Mutating a minibinder against a viral NADAR domain protein

The target is a NADAR domain-containing protein from a viral metagenome: MTSIASIVSENTDEKFYENENGVYFKSSYPSQWYLTDFIIDGKTYNCCEKYMMAEKARFFKDFETESLIMACDEPKQQKIYGRSVKNFDEDAWNTVADYIVYCANLAKFSQNEDLKRKLLSTGDKIFVECSPYDKIWGNGLNITDTLHTHQENWEGTNRLGKAIMKVRDTLRAM

The starting design is a minibinder of 73 residues: MDIEEEFKDHKKDYKKAIKELKKNGFYLKQESKLKSDDKNYRVQFFTNDDGDFFLVVVFEDDGKAIVVSFNDF

Backbone model:
Amino acid sequence: MTSIASIVSENTDEKFYENENGVYFKSSYPSQWYLTDFIIDGKTYNCCEKYMMAEKARFFKDFETESLIMACDEPKQQKIYGRSVKNFDEDAWNTVADYIVYCANLAKFSQNEDLKRKLLSTGDKIFVECSPYDKIWGNGLNITDTLHTHQENWEGTNRLGKAIMKVRDTLRAM
Amino acid sequence: MDIEEEFKDHKKDYKKAIKELKKNGFYLKQESKLKSDDKNYRVQFFTNDDGDFFLVVVFEDDGKAIVVSFNDF
């Protein structure tokens, strides 16, 4: 990144950046909100967020909220419904969350040939979800700050990026 | 000794992979059915009483599996 560009643009709206080392994203094809159809257990989902939120509702047996999620194609609203899941227990959800995110992304990238090719073309690049508000699934930073910060100083665990890299490994071995 | 070392070579026979997981205290907790390129496969969630886990992608066409671990990050 050039220092002149950084100085002139103190507020970057970058939502996707790829260099020789990694794919850094807030949106675009690696995002949980990217609209693409896939099928799991005979049901169609239009993005990974929908699958995650529907599975959260199923896990806590909140079938009314599940129905609302399944009838909704807007990722923001799906996330809002997921916040309303009854009897939510964060520790219990965390025992299965990586599995759920992996399943969603494996279905997404295995069932959509253009996306599969795009993911495989990234080689061994790291995937980083750059979200200042998400230290669990993202790295806790926006893209610009991520690029100026050594990985050991990132502020989140980047569980989404990790899951995507595992999906890439699986697709490569298939 | 290390179950992760046992699965280094990626695609393995499913029955052998499950036998090794069960030998090490892992049991199937959940699974989902997926499809890719007209082939059916499942993603299985194996866990133990300590909360460790492995994912197993099993291919219905040839009985092969890929064991996925998040422990190498």

The site is mostly helical. Target Tyr99, Tyr102, Cys103, Leu106 and Ala107 form a largely nonpolar surface, bordered by Ile40 and Asp41 and by a stretch from Lys162 to Met174. The binder covers it with four strands and their loops. All structures and outcomes here are computed predictions, and none has been checked by experiment. Each step mutates the running best, initially the starting design, and its mutations are kept only if the variant ranks higher.

Problem 1. What does E31L do in the binder's first strand?

Solution. The variant ranks about the same. Glu31 only grazes target Asp41 and Tyr99. Leu31 hydrogen bonds to Tyr99 through its backbone, so the side chain itself seems to matter little.

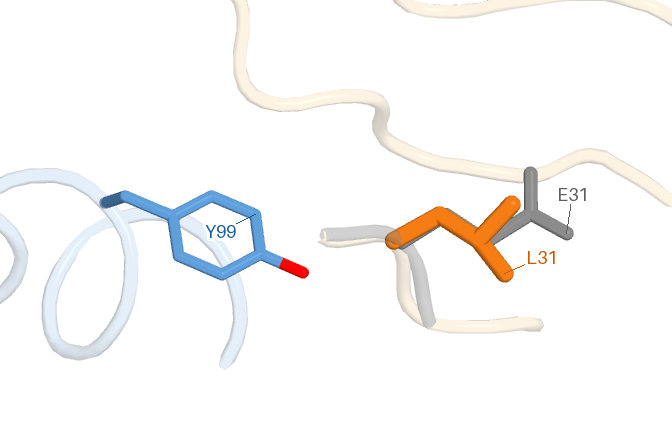
E31L beside target Tyr99, with the old side chain in gray, the new one in orange and the target in blue. The close-ups each come from a single predicted structure, whose polar contacts are dashed; the description keeps to bonds found in a majority of the models.

Problem 2. How does V43K+F59E+S69I fare?

Solution. It ranks far lower, and the binder cannot be placed reliably. In the running best, Val43 rests on target Tyr99, Tyr102 and Cys103, Phe59 meets target Met174, and the Ser69 backbone bonds to target Lys166. Putting charges into nonpolar contacts is plausibly costly, but no single mutation can be blamed.

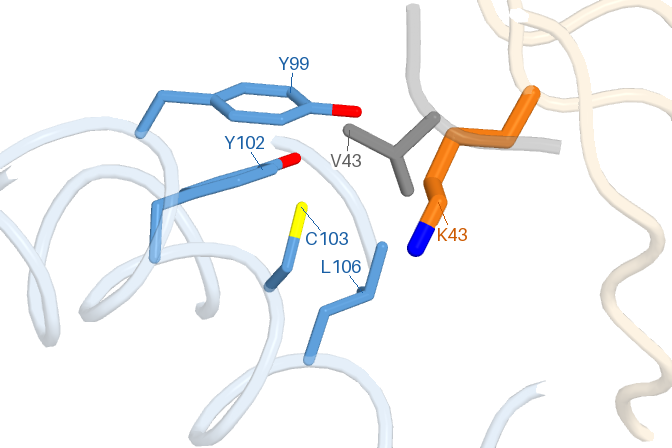
V43K with target Tyr99, Tyr102, Cys103 and Leu106.

Problem 3. What follows from L34F+Y41L+F59I, spread over three strands?

Solution. The rank is essentially unchanged. Phe34 keeps leucine's contacts with target Ile40, Leu106 and Ala107. Leu41 still meets target Met174 but gives up Leu106 and the hydrogen bond to Ser110, while Ile59 hardly reaches Met174. These nonpolar replacements appear tolerable together.

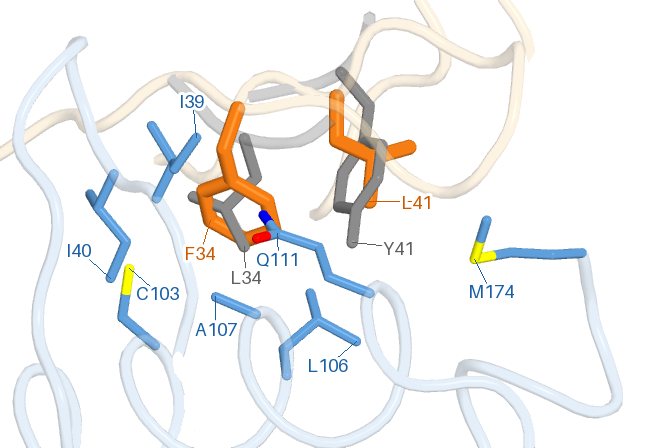
L34F and Y41L with target Ile40, Leu106, Ala107 and Met174.

Problem 4. Where does Q30Y+Y41Q+F73E rank?

Solution. It is about level with the running best. Tyr30 adds target Phe59 and Val96 to the existing Tyr99 contact. Gln41 loses most of tyrosine's contacts, and Glu73 lets go of target Lys162, Met165 and Lys166. Gains and losses may cancel, or each may be small.

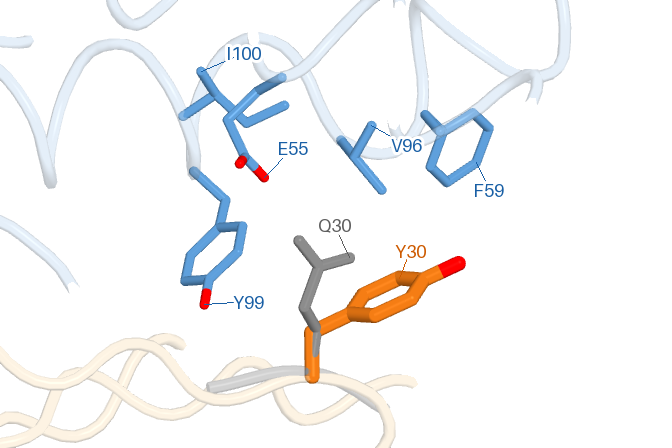
Q30Y with target Phe59, Val96 and Tyr99.

Problem 5. What is the effect of Q44Y in the second strand?

Solution. The variant is expected to be a weaker binder. Gln44 only brushes target Tyr99, and Tyr44 has no stable target contact. The neighboring binder Val43 loses its backbone hydrogen bond to Tyr99, which suggests an indirect effect on how the strand sits.

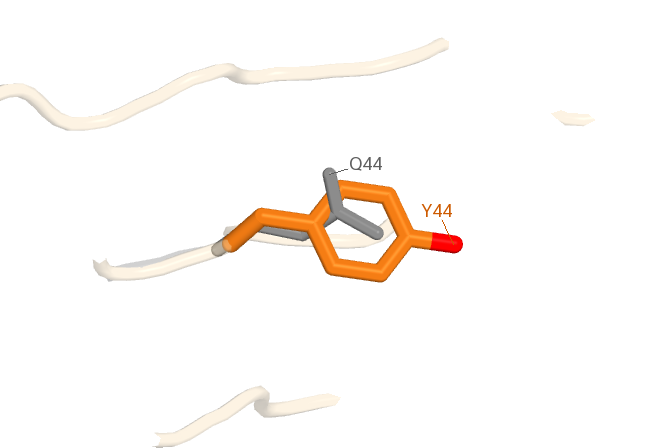
Q44Y, with no target residue near enough to draw.

Problem 6. What happens with F73R at the binder's C terminus?

Solution. The ranking holds steady. Phe73 lies against target Lys162, Met165 and Lys166, whereas Arg73 just skims Lys166. The terminal ring's packing therefore seems dispensable.

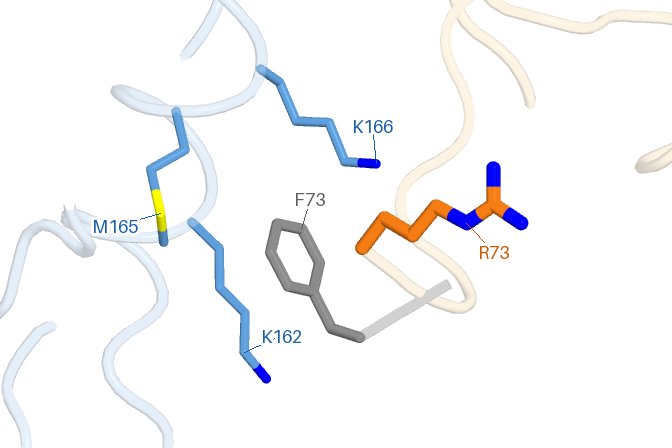
F73R with target Lys162, Met165 and Lys166.

Problem 7. How does S69E, just past the fourth strand, compare?

Solution. It ranks far lower. The backbone hydrogen bond to target Lys166 survives, though binder Phe73 loses its contact with that lysine. This hardly explains so large a drop. The loop may need a small residue here to hold its shape.

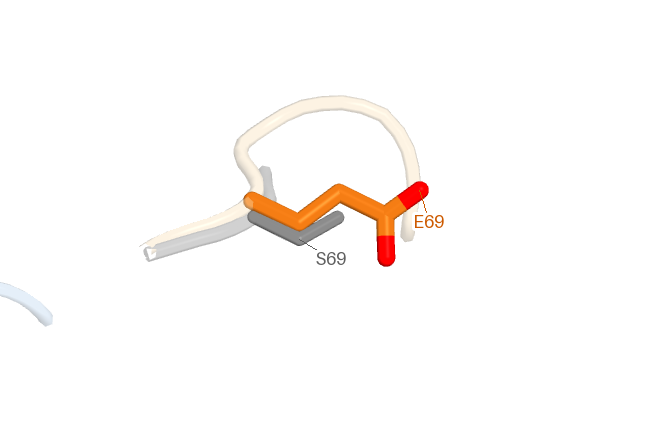
S69E, with no target residue within drawing range.

Problem 8. What comes of Q30E+L55R+F73W?

Solution. A much weaker binder is expected, with no dependable placement on the target. Before the change, Gln30 touches target Tyr99, Leu55 sits on Tyr99 and Tyr102, and Phe73 lies at the site's edge. Burying arginine against the tyrosines is a likely cost, although it is not tested alone.

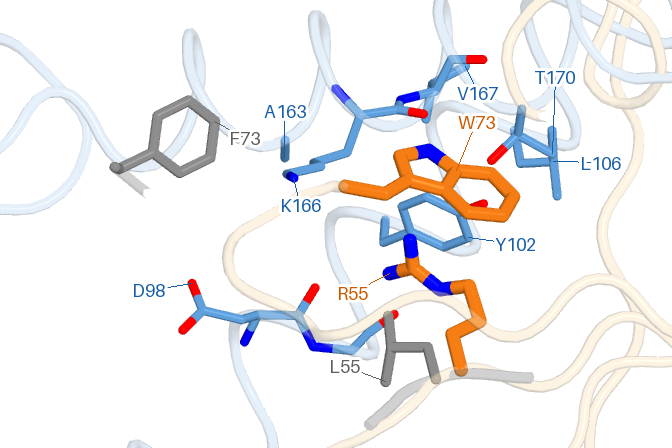
F73W and L55R laid onto the earlier design's pose, with target Tyr99, Tyr102, Lys166 and Thr170.

Problem 9. What does F70Y do in the C-terminal loop?

Solution. The design ranks lower. Phe70 nestles against target Tyr102, Ala163 and Lys166. Tyr70 keeps Lys166 but exchanges the other partners for Asp98. The added hydroxyl probably suits this niche poorly and draws the ring toward more polar surroundings.

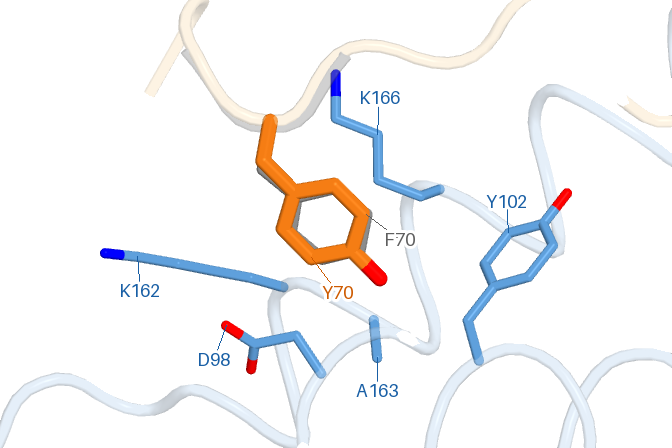
F70Y with target Asp98, Tyr102, Ala163 and Lys166.

Problem 10. How does the design respond to E31R+F53Y+L55S?

Solution. It is expected to be a weaker binder. Arg31 stays as peripheral as glutamate, Tyr53 loses target Asp98, and Ser55 keeps target Tyr102 but no longer reaches Tyr99. Binder Phe70 and Phe73 also slip off target Ala163 and Met165, respectively. Replacing leucine with a small polar residue may be the main cost, but the mutations are not separated.

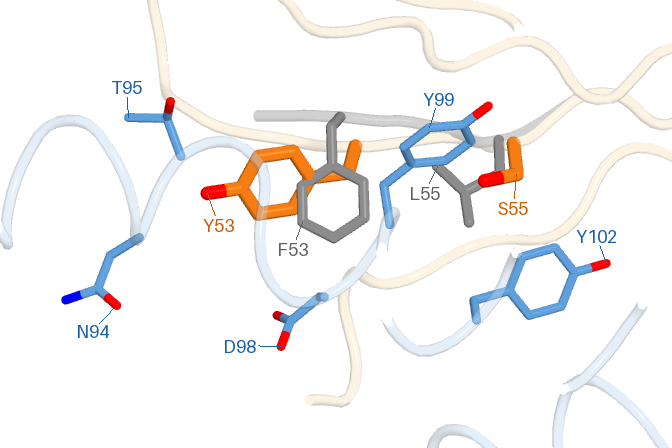
L55S and F53Y with target Asp98, Tyr99 and Tyr102.

Problem 11. What results from Y41T+V43Y+F73D?

Solution. This variant ranks far lower. Thr41 and Asp73 make no lasting target contact, while Tyr43 leaves target Tyr99 and Tyr102 and hydrogen bonds to the backbone of Cys103 and Ala107. The whole binder shifts, gaining a salt bridge from its Asp9 to target Lys166 but losing bonds from its Ser32 to target Tyr51 and Tyr99. Tyrosine may be too bulky for valine's place, though the other mutations could contribute.

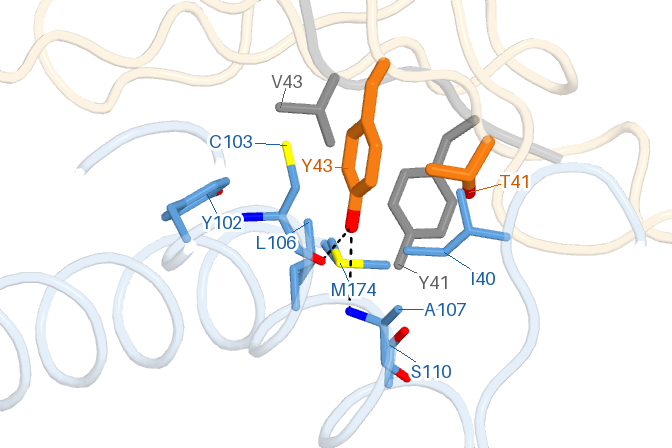
V43Y and Y41T with target Tyr102, Cys103, Leu106 and Ala107.

Problem 12. Where does L34R, in the first strand, leave the design?

Solution. It is expected to be a far weaker binder, and no convincing complex emerges. Leu34 fits against target Ile40, Leu106 and Ala107. Since phenylalanine is tolerated here in step 3, the likely trouble is a charge in a nonpolar pocket.

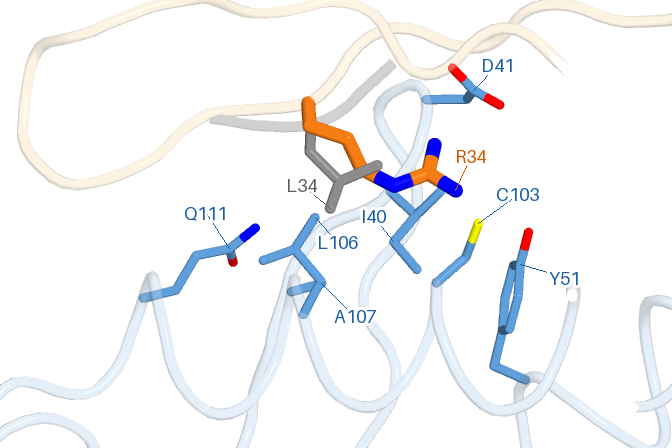
L34R with target Ile40, Leu106 and Ala107.

Problem 13. What is the effect of S32A in the same strand?

Solution. It ranks higher and becomes the running best. Ala32 loses serine's side-chain hydrogen bonds to target Tyr51 and Tyr99 but keeps the backbone bond to Tyr99. Elsewhere, binder Lys11 gains target Met174, and binder Phe53 eases off target Asp98. A buried hydroxyl must shed water, and serine's bonds may not repay that cost.

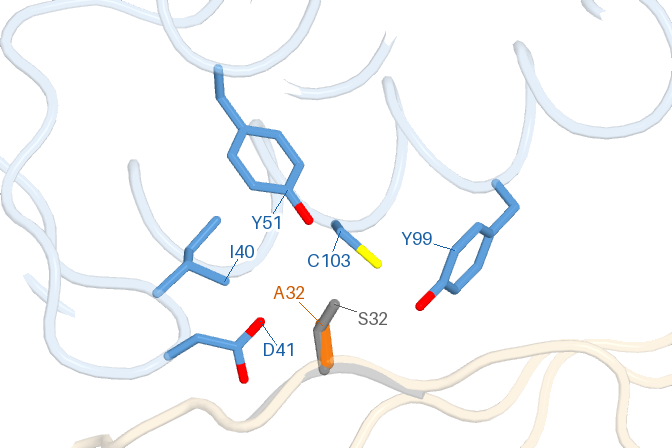
S32A with target Tyr51, Tyr99 and Cys103.

Problem 14. With Ala32 in place, how does K12V+Q30G+S36A fare?

Solution. The variant is expected to be a stronger binder, and all three mutations join the running best. Gly30 largely withdraws from target Tyr99, whose hydrogen bond to the binder backbone moves from Val43 to Glu31. Ala36 rests against target Ser110 instead of bonding to its backbone, and position 12 has no regular target contact before or after. The first strand may settle better, but the credit cannot be divided.

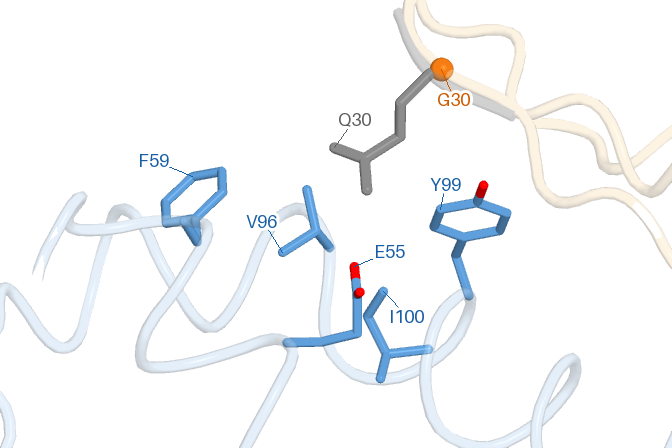
Q30G with target Phe59, Val96 and Tyr99.

Problem 15. What does G30H+F53P+V56I do to this running best?

Solution. The result ranks lower. His30 leans on target Tyr99 and hydrogen bonds to Glu55, but neither Pro53 nor Ile56 engages the target, and the C-terminal loop loses target Ala163 and Met165. Proline lacks a backbone amide hydrogen and may disturb the third strand enough to outweigh the new contacts.

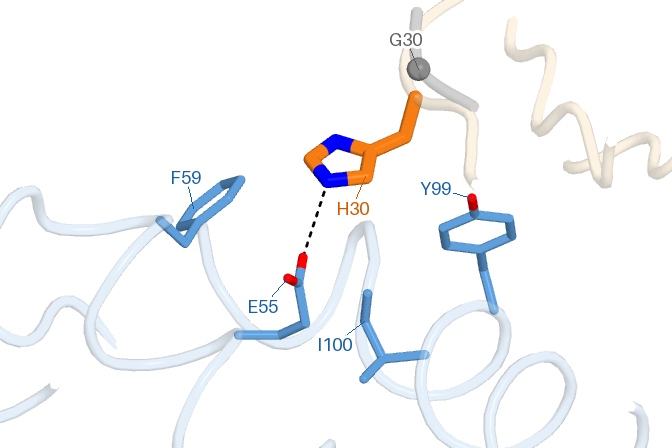
G30H with target Glu55, Phe59 and Tyr99.

Problem 16. How does G30H+L34F+F53P compare?

Solution. A weaker binder is expected. His30 bonds to target Glu55 and Tyr99, but Phe34 loses target Ile40, and binder Tyr41 loses target Leu106 and Ser110. Suspicion falls on G30H and F53P, shared with the previous step, although neither is isolated and L34F may add to the loss.

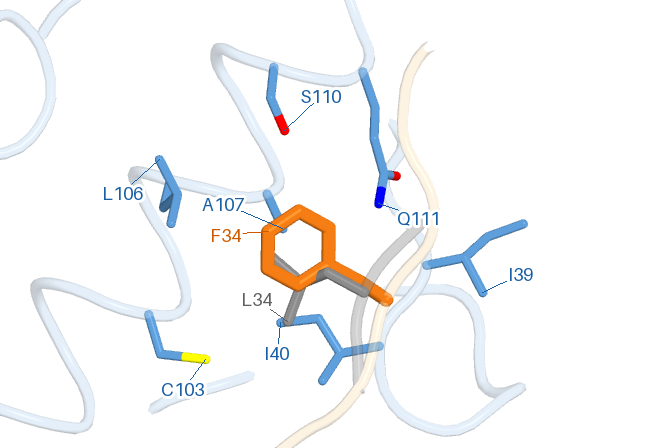
L34F with target Ile40, Leu106, Ala107 and Ser110.

Problem 17. What follows from K33L+S69L+F73Y?

Solution. The variant ranks far lower. Leu33 preserves the backbone bonds to target Asp41, Leu69 keeps its backbone bond to target Lys166, and Tyr73 trades target Lys162 for a hydrogen bond to Asp169. The contacts do not account for the fall, but steps 2 and 7 also enlarge Ser69 and drop sharply, which points to that position.

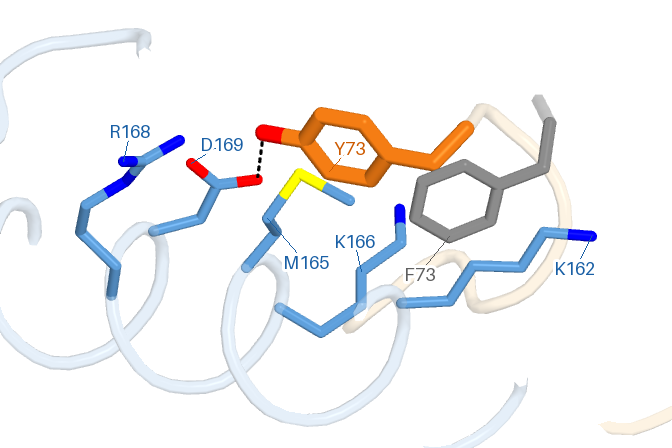
F73Y with target Lys162, Met165, Lys166 and Asp169.

Problem 18. What happens with L55M+I66V+F73N?

Solution. It ranks lower than the running best. Met55 retains target Tyr99 and Tyr102, the shorter Val66 keeps target Ala173 but loses Met174, and Asn73 touches only target Lys162. Thinner packing along this edge may be responsible, though methionine's flexibility could also matter.

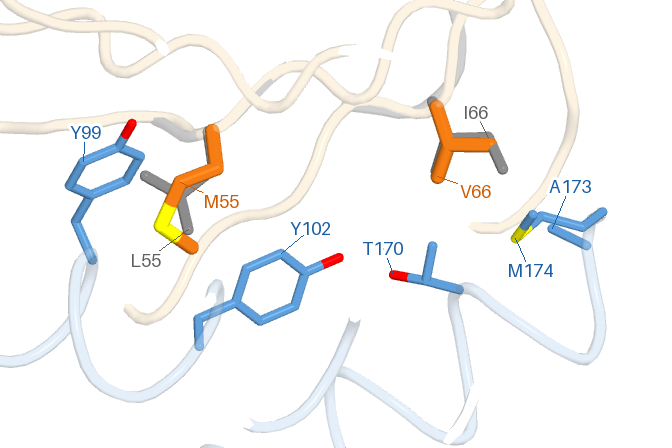
L55M and I66V with target Tyr99, Tyr102, Ala173 and Met174.

The best design overall carries K12V+Q30G+S32A+S36A, from steps 13 and 14. It ranks higher than the start, and its interface is predicted with confidence.

Its sequence is: MDIEEEFKDHKVDYKKAIKELKKNGFYLKGEAKLKADDKNYRVQFFTNDDGDFFLVVVFEDDGKAIVVSFNDF

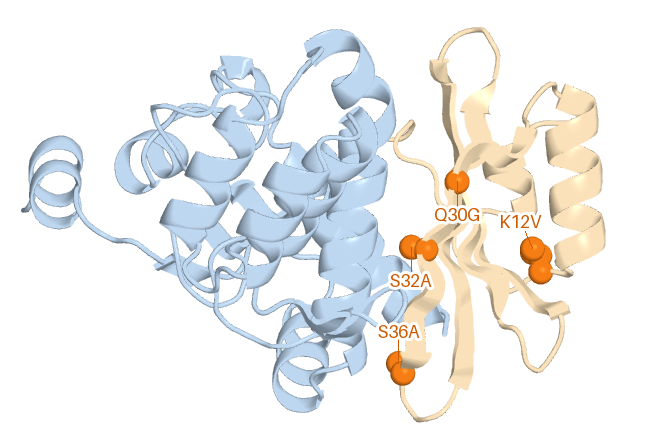
The final complex, with the target in pale blue, the binder in pale orange and the side chains that differ from the start as orange spheres.

Against this target, the predictions favor a nonpolar strand face with well-fitted side chains. Binder Leu34 covers target Ile40, Leu106 and Ala107, while compact Val43 and Leu55 cover target Tyr99 and Tyr102. Binder position 70 does better with phenylalanine than tyrosine, and Ile66 reaches target Ala173 and Met174. Backbone hydrogen bonds to target Asp41, Tyr99, Gln111 and Lys166 surround this core, along with salt bridges from binder Asp37 and Asp72 to target Lys116 and Lys166, which no step tests.

The predictions also favor small residues in the binder: alanine at 32, serine at 69 and, as a group with Val12, glycine at 30 and alanine at 36. Positions 31 and 73 appear more forgiving. They disfavor arginine at 34, tyrosine at 44 and larger residues at 69. On the less direct evidence of combined mutations, they also disfavor charge or bulk at 43, polar or charged residues at 55, and proline at 53 together with histidine at 30, even when such changes bring new hydrogen bonds.